# A helical minibinder against a Mycoplasmatota ABM domain

An arginine stands out from a helix of the target, an ABM domain-containing protein from Mycoplasmatota, between a glutamate-bearing loop and a strand that offers a leucine and another glutamate. A 92-residue minibinder is modelled against this site. All structures are computed, and every effect on binding is a prediction drawn from a model's assessment of the interface, with nothing measured.

Target sequence: MIFVKATTYVINPEKMKPFLDYLYVLTKKTRMLEMNLSFEYGIQEDDKVVLVERWSTEKDCQDYLRNPEFKEEIETLEKMSKKVINLYQFTTIK

Starting binder: DRMLRLIEELIRMAEEDDVDPEVRYKLKVLRKLYRAGAAAASFFAPGGSNPIRQRFQRLLYRLQFQLEEYPDNPEAAEEMRSILEQMLEMFQ

Predicted complex (target, then binder):
Amino acid sequence: MIFVKATTYVINPEKMKPFLDYLYVLTKKTRMLEMNLSFEYGIQEDDKVVLVERWSTEKDCQDYLRNPEFKEEIETLEKMSKKVINLYQFTTIK
Amino acid sequence: DRMLRLIEELIRMAEEDDVDPEVRYKLKVLRKLYRAGAAAASFFAPGGSNPIRQRFQRLLYRLQFQLEEYPDNPEAAEEMRSILEQMLEMFQ
């Protein structure tokens, strides 16, 4: 059983490059966490970035969001966005 | 535990070399299952000739070889995914 979370960030296209540069650094740091199983993103259309995360448990994702080392960086990423959409999240049955 | 240390080393190598995302993910799932299986004891019961443990170890060494020699090769990525699928099935 694992926790899956997908997020869409709607971005002003002029800010896409600095957004992706910032997200790259966040990605490398997040993947170092033992309980992060995957952290992958891609561009959708010219104005959206979709991030898909996998965590060992939902609690591990919640702890990540509260972790002082990551909390400000995650909030900065959201501030760089026009809109943040939670596409879906769930815990796998198997 | 020597197998756990090898799995952790493979994870670091795969992340550093930006290896195929599915390989990186399956390595981390493998670590999760190995830790849970080690707690259960029966899968990795000590003994010089445990054939399940020996097969698992051989698959780990094959995986290590592909990661060290061909980290960016698509055919190696497919081989690594296949090896990992076989290993993950051993916990089912």
């Amino acid at each position: 059983m694992i926790f899956v979370k997908a997020t869409t960030y709607v971005i002003n296209p002029e800010k896409m490059k600095p957004f992706l540069d910032y997200l790259y650094v966040l990605t490398k740091k997040t993947r170092m966490l033992e309980m992060n199983l995957s952290f992958e993103y891609g561009i959708q259309e010219d104005d959206k970035v979709v991030l898909v995360e996998r965590w060992s448990t939902e609690k591990d994702c919640q702890d990540y969001l509260r972790n002082p080392e990551f909390k400000e960086e995650i909030e900065t990423l959201e501030k760089m966005s026009k809109k943040v959409i939670n596409l879906y999240q769930f815990t796998t049955i198997k | 535990d020597r197998m756990l240390r090898l799995i952790e080393e493979l994870i670091r190598m795969a992340e550093e070399d930006d290896v195929d995302p599915e390989v990186r993910y399956k390595l981390k799932v493998l670590r999760k299952l190995y830790r849970a299986g080690a707690a259960a004891a029966s899968f990795f019961a000590p003994g010089g000739s445990n054939p399940i443990r020996q097969r698992f170890q051989r698959l780990l060494y094959r995986l290590q070889f592909q990661l060290e020699e061909y980290p960016d090769n698509p055919e190696a990525a497919e081989e690594m995914r296949s090896i990992l699928e076989q290993m993950l099935e051993m916990f089912q």

At the start, binder Glu15 in helix 1 rests on that arginine, target Arg31, and binder Asp18 in the following loop forms salt bridges with target Lys28 and Arg31. Helix 2 supplies the other contacts. Each trial mutates the running best and is compared with it, and mutations carry forward only when the variant ranks better.

## Helix 1 and the face of helix 2

Trial 1, E15A/R24K/Y25D/K28E, ranks far worse than the start, and the model cannot place it confidently. Binder Tyr25 normally lies against target Ile2, Leu37, Ser38 and Arg54, while binder Lys28 donates hydrogen bonds to the backbone of target Arg31 and Asn36. Aspartate lacks the ring's surface, and glutamate would face backbone carbonyls with a negative charge. Either could contribute, as could the shorter side chains at 15 and 24.

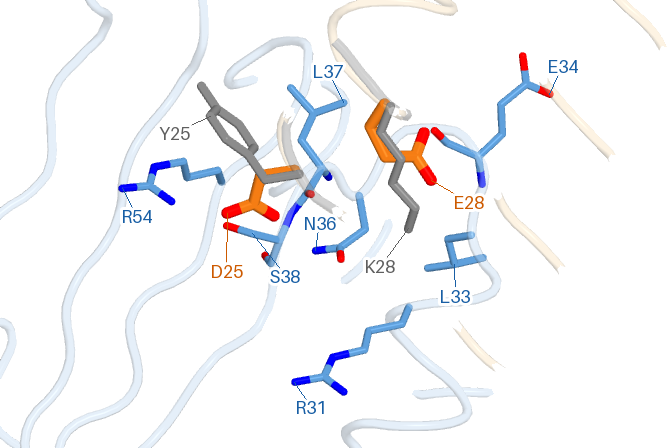
Y25D and K28E overlaid on the earlier pose near target Arg31, Asn36, Leu37 and Arg54, with old side chains gray, new ones orange and target residues blue. Each close-up shows one of several predicted models, with close polar atoms joined by dashes; the text counts only contacts that most of the models share.

Trial 2, E15L/E68R, ranks better and becomes the running best. Binder Leu15 rests on target Arg31 as the glutamate did, and may suit the aliphatic stem of that arginine. Binder Lys28 also gains a hydrogen bond to the backbone of target Leu33. Position 68, in helix 4, has no lasting contact before or after, although an indirect contribution cannot be excluded.

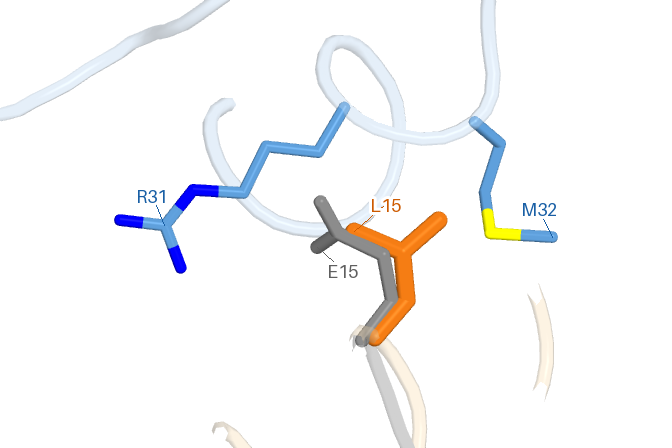
E15L beside target Arg31 and Met32.

In trial 3, R24L/K28L ranks far worse and yields no reliable pose. Leucine can reproduce neither the salt bridge from binder Arg24 to target Glu40 nor the hydrogen bonds from binder Lys28 to the target backbone. Greater hydrophobicity appears to be a poor exchange for these polar contacts.

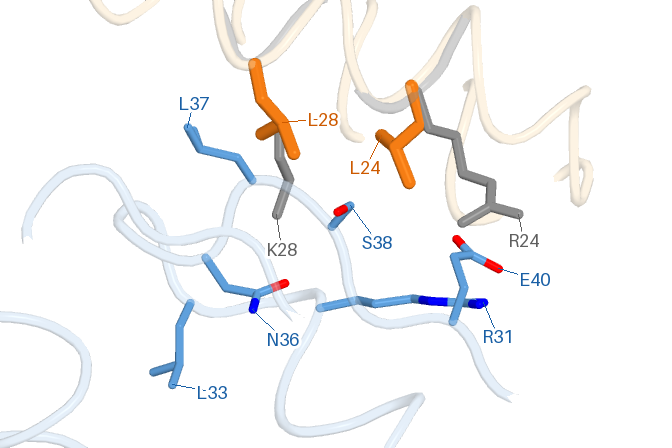
K28L and R24L on the earlier pose, with target Arg31, Leu33, Asn36 and Glu40.

Trial 4 combines L15Q/Y25F/K28Y/R31K and also ranks far worse, with its placement uncertain. A tyrosine at binder position 28 puts a bulky ring where a slim amine reached the target backbone, a plausible cause. However, the binder also loses the Tyr25 hydroxyl and changes the residues resting on target Arg31 and Glu34.

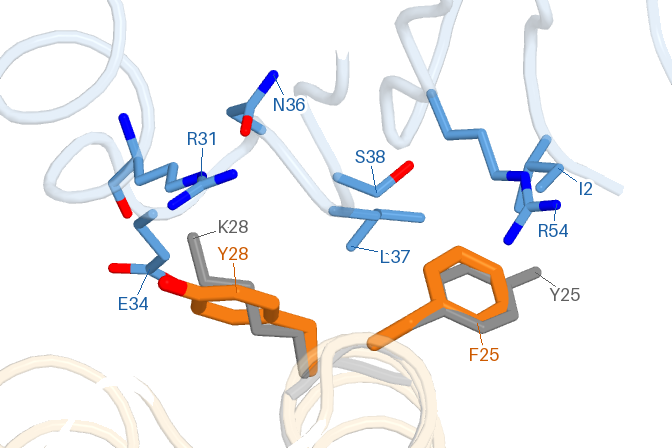
K28Y and Y25F on the earlier pose, among target Ile2, Arg31, Asn36, Leu37 and Arg54.

With P21E/R24Q/R35E/A76L, trial 5 ranks far worse. Binder Glu21 gains a salt bridge to target Arg31 but sits against target Glu40, where proline packed without a charge. Binder Gln24 loses the bridge to Glu40, and binder Glu35 replaces the bridge to target Glu34 with a like-charge pairing. The hydrogen bond to target Leu33 also disappears, while binder Leu76 in helix 5 stays out of contact. Repulsion at both target glutamates probably outweighs the new bridge.

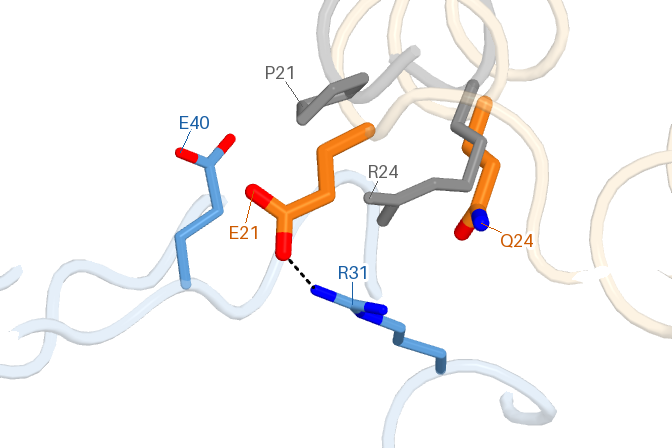
P21E and R24Q with target Arg31 and Glu40.

Trial 6, D18Q/Y25W/K28F/R31N, ranks far worse, and no dependable complex emerges. In the binder, Gln18 lacks the charge that paired with target Lys28 and Arg31, Phe28 cannot hydrogen-bond through its side chain, and Asn31 has less reach toward target Glu34. Tryptophan may also be too large for the tyrosine's place beside target Leu37.

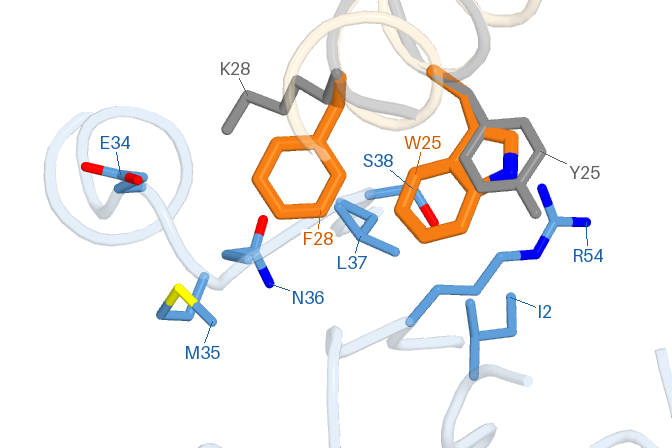
Y25W and K28F on the earlier pose, near target Ile2, Asn36, Leu37, Ser38 and Arg54.

For trial 7, L15E/K32R, the result is a worse rank. Binder Glu15 forms a salt bridge with target Arg31, and its backbone hydrogen-bonds to target Lys28. Binder Arg32 bonds to the backbone of target Met1 and packs against target Ser56, both of which the lysine only grazed. Against these gains, binder Lys28 loses its bond to target Leu33. Together with trial 2, this suggests that leucine suits position 15 better than glutamate, although neither trial isolates it.

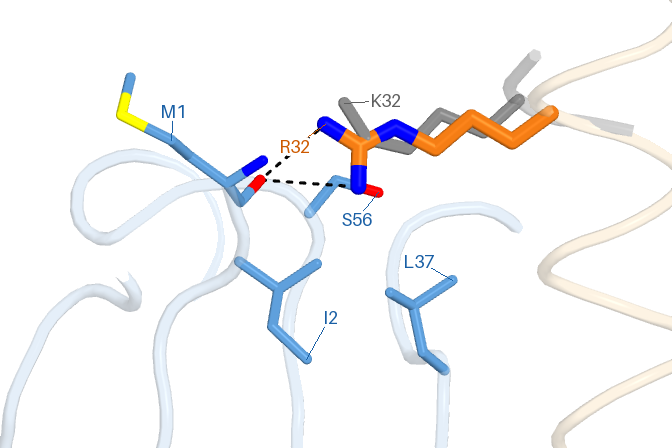
K32R with target Met1, Ile2, Leu37 and Ser56.

Trial 8, D18T/R24K/Y25F/R31Y, ranks far worse and has no trustworthy pose. The binder loses the Asp18 charge, shortens its reach toward target Glu40 and puts a ring where it met target Glu34. Phenylalanine at 25 again appears in an unplaced variant, but the accompanying mutations leave the role of the tyrosine hydroxyl open.

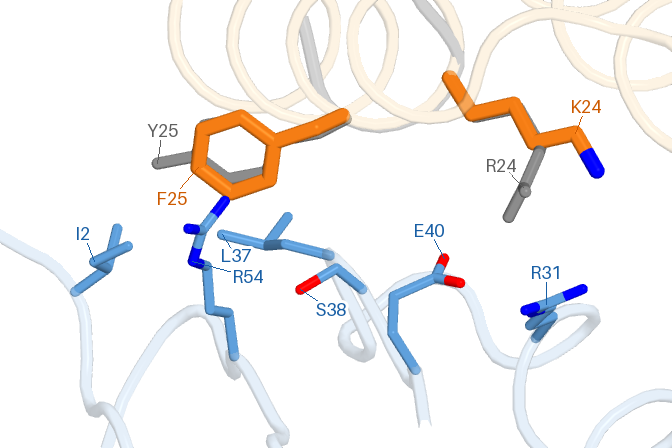
Y25F and R24K on the earlier pose, with target Ile2, Leu37, Glu40 and Arg54.

## Outlying positions and the contacts with target Glu34 and Glu40

Trial 9, F65G/Y70S, ranks better, and both mutations carry forward. Binder position 65 is in helix 4 and position 70 is in a loop, and neither holds a contact with the target before or after. Removing the two rings might alter how the binder's helices settle, but the contacts do not explain the gain.

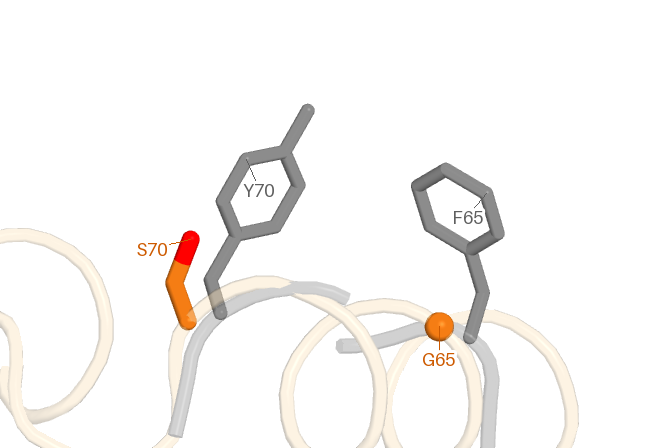
F65G and Y70S, with no target residue near enough to draw.

Trial 10 introduces D18E/P21G/Y25L/R31T and ranks far worse. Binder Leu25 keeps target Leu37 and Arg54 but no longer reaches Ile2 or Ser38. Binder Gly21 only brushes target Glu40, Thr31 loses the arginine's packing and backbone hydrogen bond at target Glu34, and Glu18 gives up the bridge to target Arg31. The smaller side chains along helix 2 seem to leave the site underfilled.

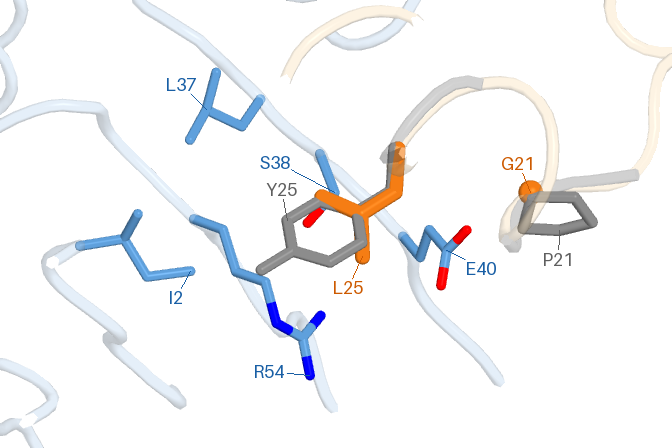
Y25L and P21G against target Ile2, Leu37, Ser38, Glu40 and Arg54.

R24P/R35E, in trial 11, ranks far worse and leaves the binder's position unresolved. Both binder arginines formed salt bridges, with target Glu40 and Glu34 respectively. Proline has no backbone amide hydrogen and may distort helix 2, while glutamate at 35 would face a like charge.

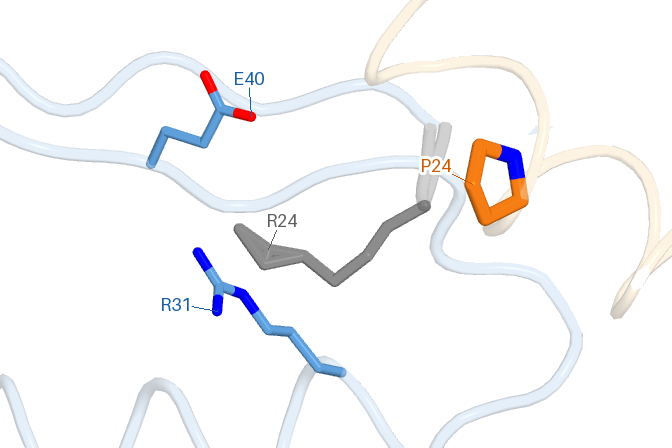
R24P with target Arg31 and Glu40.

Trial 12, P21K/R31Y, ranks far worse. Binder Lys21 still packs against target Glu40, without forming a salt bridge. Binder Tyr31 still touches target Glu34 but lacks the arginine's hydrogen bond to its backbone, and binder Tyr25 loses target Ser38. These modest changes do not readily explain so large a drop. Proline may help by shaping the start of helix 2.

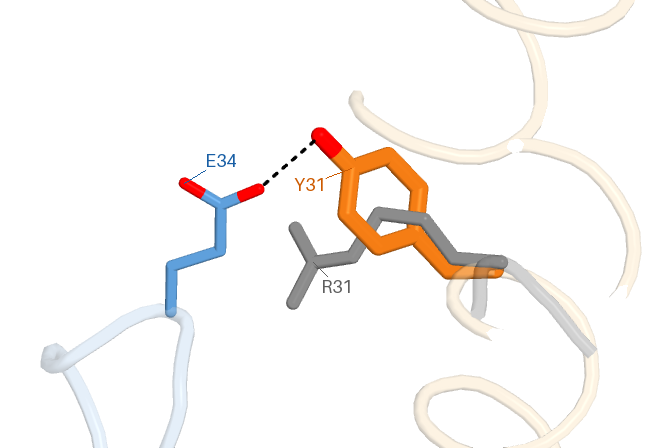
R31Y beside target Glu34.

Trial 13 makes the swap R24K/K28R, which ranks far worse and cannot be docked with confidence. Both binder positions remain positive, so charge alone appears insufficient. A flat guanidinium may not fit where the compact amine of binder Lys28 meets the backbone of target Arg31, Leu33 and Asn36. Lysine at 24 may also pair less well with target Glu40.

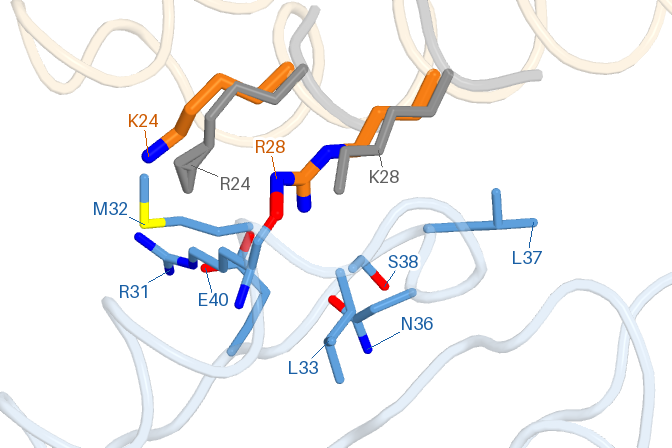
K28R and R24K with target Arg31, Leu33, Asn36 and Glu40.

## The binder's first loop and the flanks of helix 2

In trial 14, D18E/R35E ranks worse. Binder Glu18 keeps the aspartate's charge but not its salt bridge to target Arg31. Binder Glu35 again puts a negative charge beside target Glu34, in place of a bridge. That reversal is the likelier cause, since every variant carrying it ranks below the running best.

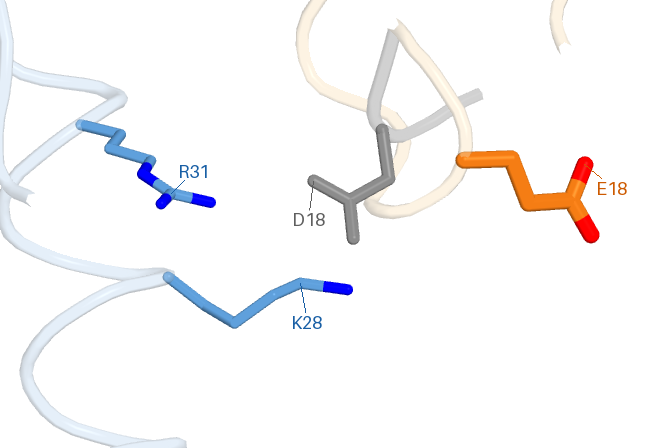
D18E near target Lys28 and Arg31.

Trial 15, D18T/R24F, likewise ranks worse. Binder Thr18 drops out of contact, and binder Phe24 packs on target Arg31, relieving a like-charge pairing but giving up the bridge to target Glu40. Elsewhere, the backbone of binder Leu15 bonds to target Lys28, and binder Asp17 engages target Tyr24 and Lys28. These gains may soften the loss without repaying it.

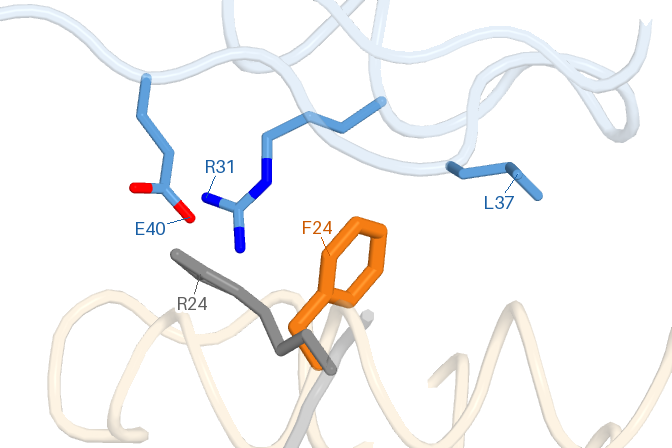
R24F with target Arg31, Leu37 and Glu40.

Trial 16 tests Y25D/K32I, which ranks far worse with no convincing pose. Binder Lys32 only skimmed target Met1, Ile2 and Ser56, whereas binder Tyr25 covered a broad patch. A small, charged aspartate beside target Ile2 and Leu37 is therefore the stronger suspect, even with target Arg54 nearby.

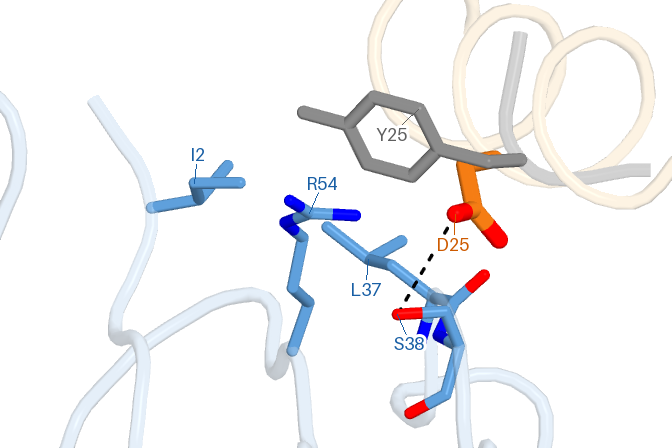
Y25D with target Ile2, Leu37, Ser38 and Arg54.

Trial 17, D18E/L30V/R31M/G48S, ranks better and replaces the running best. Binder Met31 keeps the packing against target Glu34 without the arginine's backbone hydrogen bond, so a long, flexible side chain may suffice there. Binder Glu18 again has no stable contact, nor do Val30 in helix 2 and Ser48 in a loop. Meanwhile, binder Leu15 gains packing on target Met32 and a backbone bond to target Lys28, and binder Asp17 hydrogen-bonds to target Tyr24. A closer fit along the target helix may explain the gain, but no single mutation can be credited.

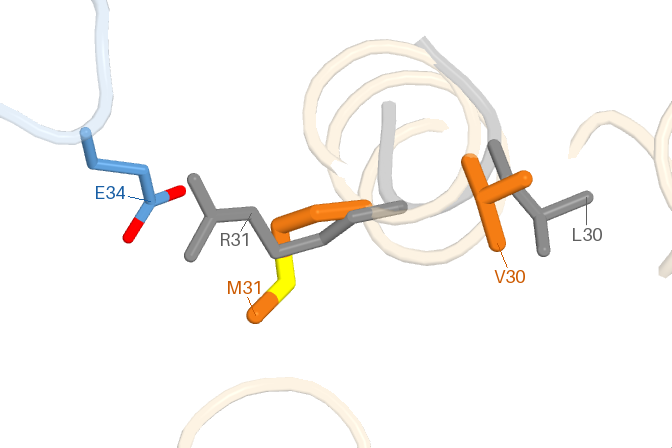
R31M and L30V with target Glu34.

Trial 18, D17E/R35L, ranks far worse. Binder Glu17 loses the aspartate's hydrogen bond and packing with target Tyr24 and its salt bridge to target Lys28. Binder Glu18 takes over that bridge, but Leu15 loses its contacts with target Lys28 and Met32. Binder Leu35 hardly reaches target Glu34 and cannot pair with its charge. Both ends of the interface appear to loosen.

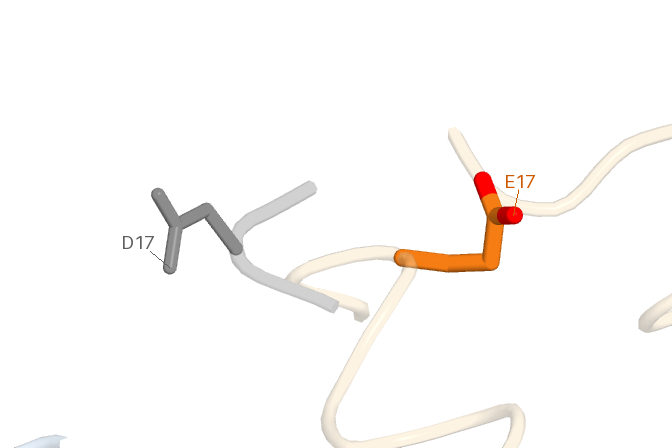
D17E, with the old binder overlaid on the new pose and no target residue near enough to draw.

With R24Q/K32F, trial 19 ranks far worse, and the pose becomes uncertain. Glutamine cannot replace the salt bridge from binder Arg24 to target Glu40, as trial 5 also shows. Phenylalanine may in addition crowd the spot where binder Lys32 rested on target Ser56.

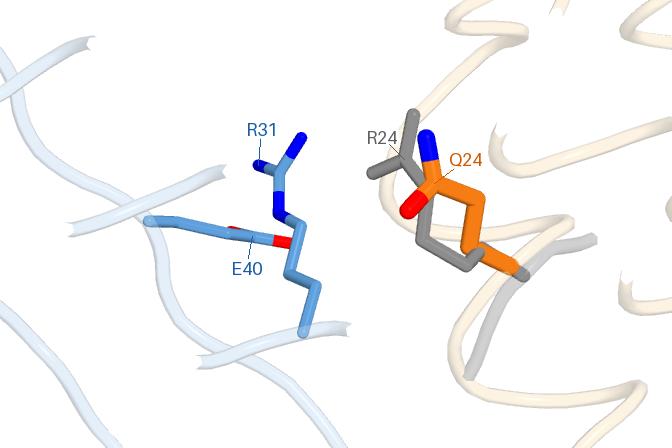
R24Q with target Arg31 and Glu40.

## The complete interface

The overall best is the design from trial 17, carrying E15L/D18E/L30V/R31M/G48S/F65G/E68R/Y70S. It ranks far better than the start and has a confidently predicted interface, although binder Glu8 lies near the like charge of target Glu34.

Final binder: DRMLRLIEELIRMALEDEVDPEVRYKLKVVMKLYRAGAAAASFFAPGSSNPIRQRFQRLLYRLQGQLRESPDNPEAAEEMRSILEQMLEMFQ

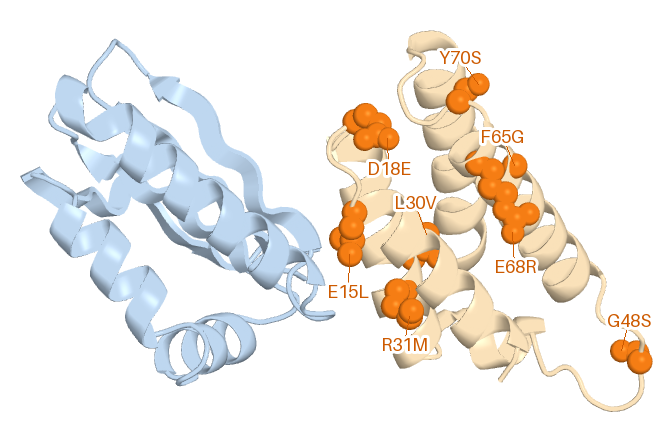
The final complex, with the target pale blue, the binder pale orange and side chains that differ from the start as orange spheres.

The predictions favor a binder built around three residues of helix 2. Lys28 offers a compact amine to the backbone of target Arg31, Leu33 and Asn36. Tyr25 spreads its ring over target Ile2, Leu37, Ser38 and Arg54. Arg24 pairs with target Glu40, despite lying near target Arg31. Every variant that replaces one of these ranks lower, though always with other mutations present.

Around this core, the predictions favor binder Arg35 opposite target Glu34, a long, flexible side chain such as methionine at 31, proline at 21 and lysine at 32. Along the target helix, they favor binder Leu15 against target Arg31 and Met32, and a short acid at 17 for target Tyr24 and Lys28, while the salt bridge from position 18 appears dispensable. They disfavor acids facing target Glu34 or Glu40, small side chains at binder position 25, and any substitute tried for binder Lys28, even one that keeps its charge.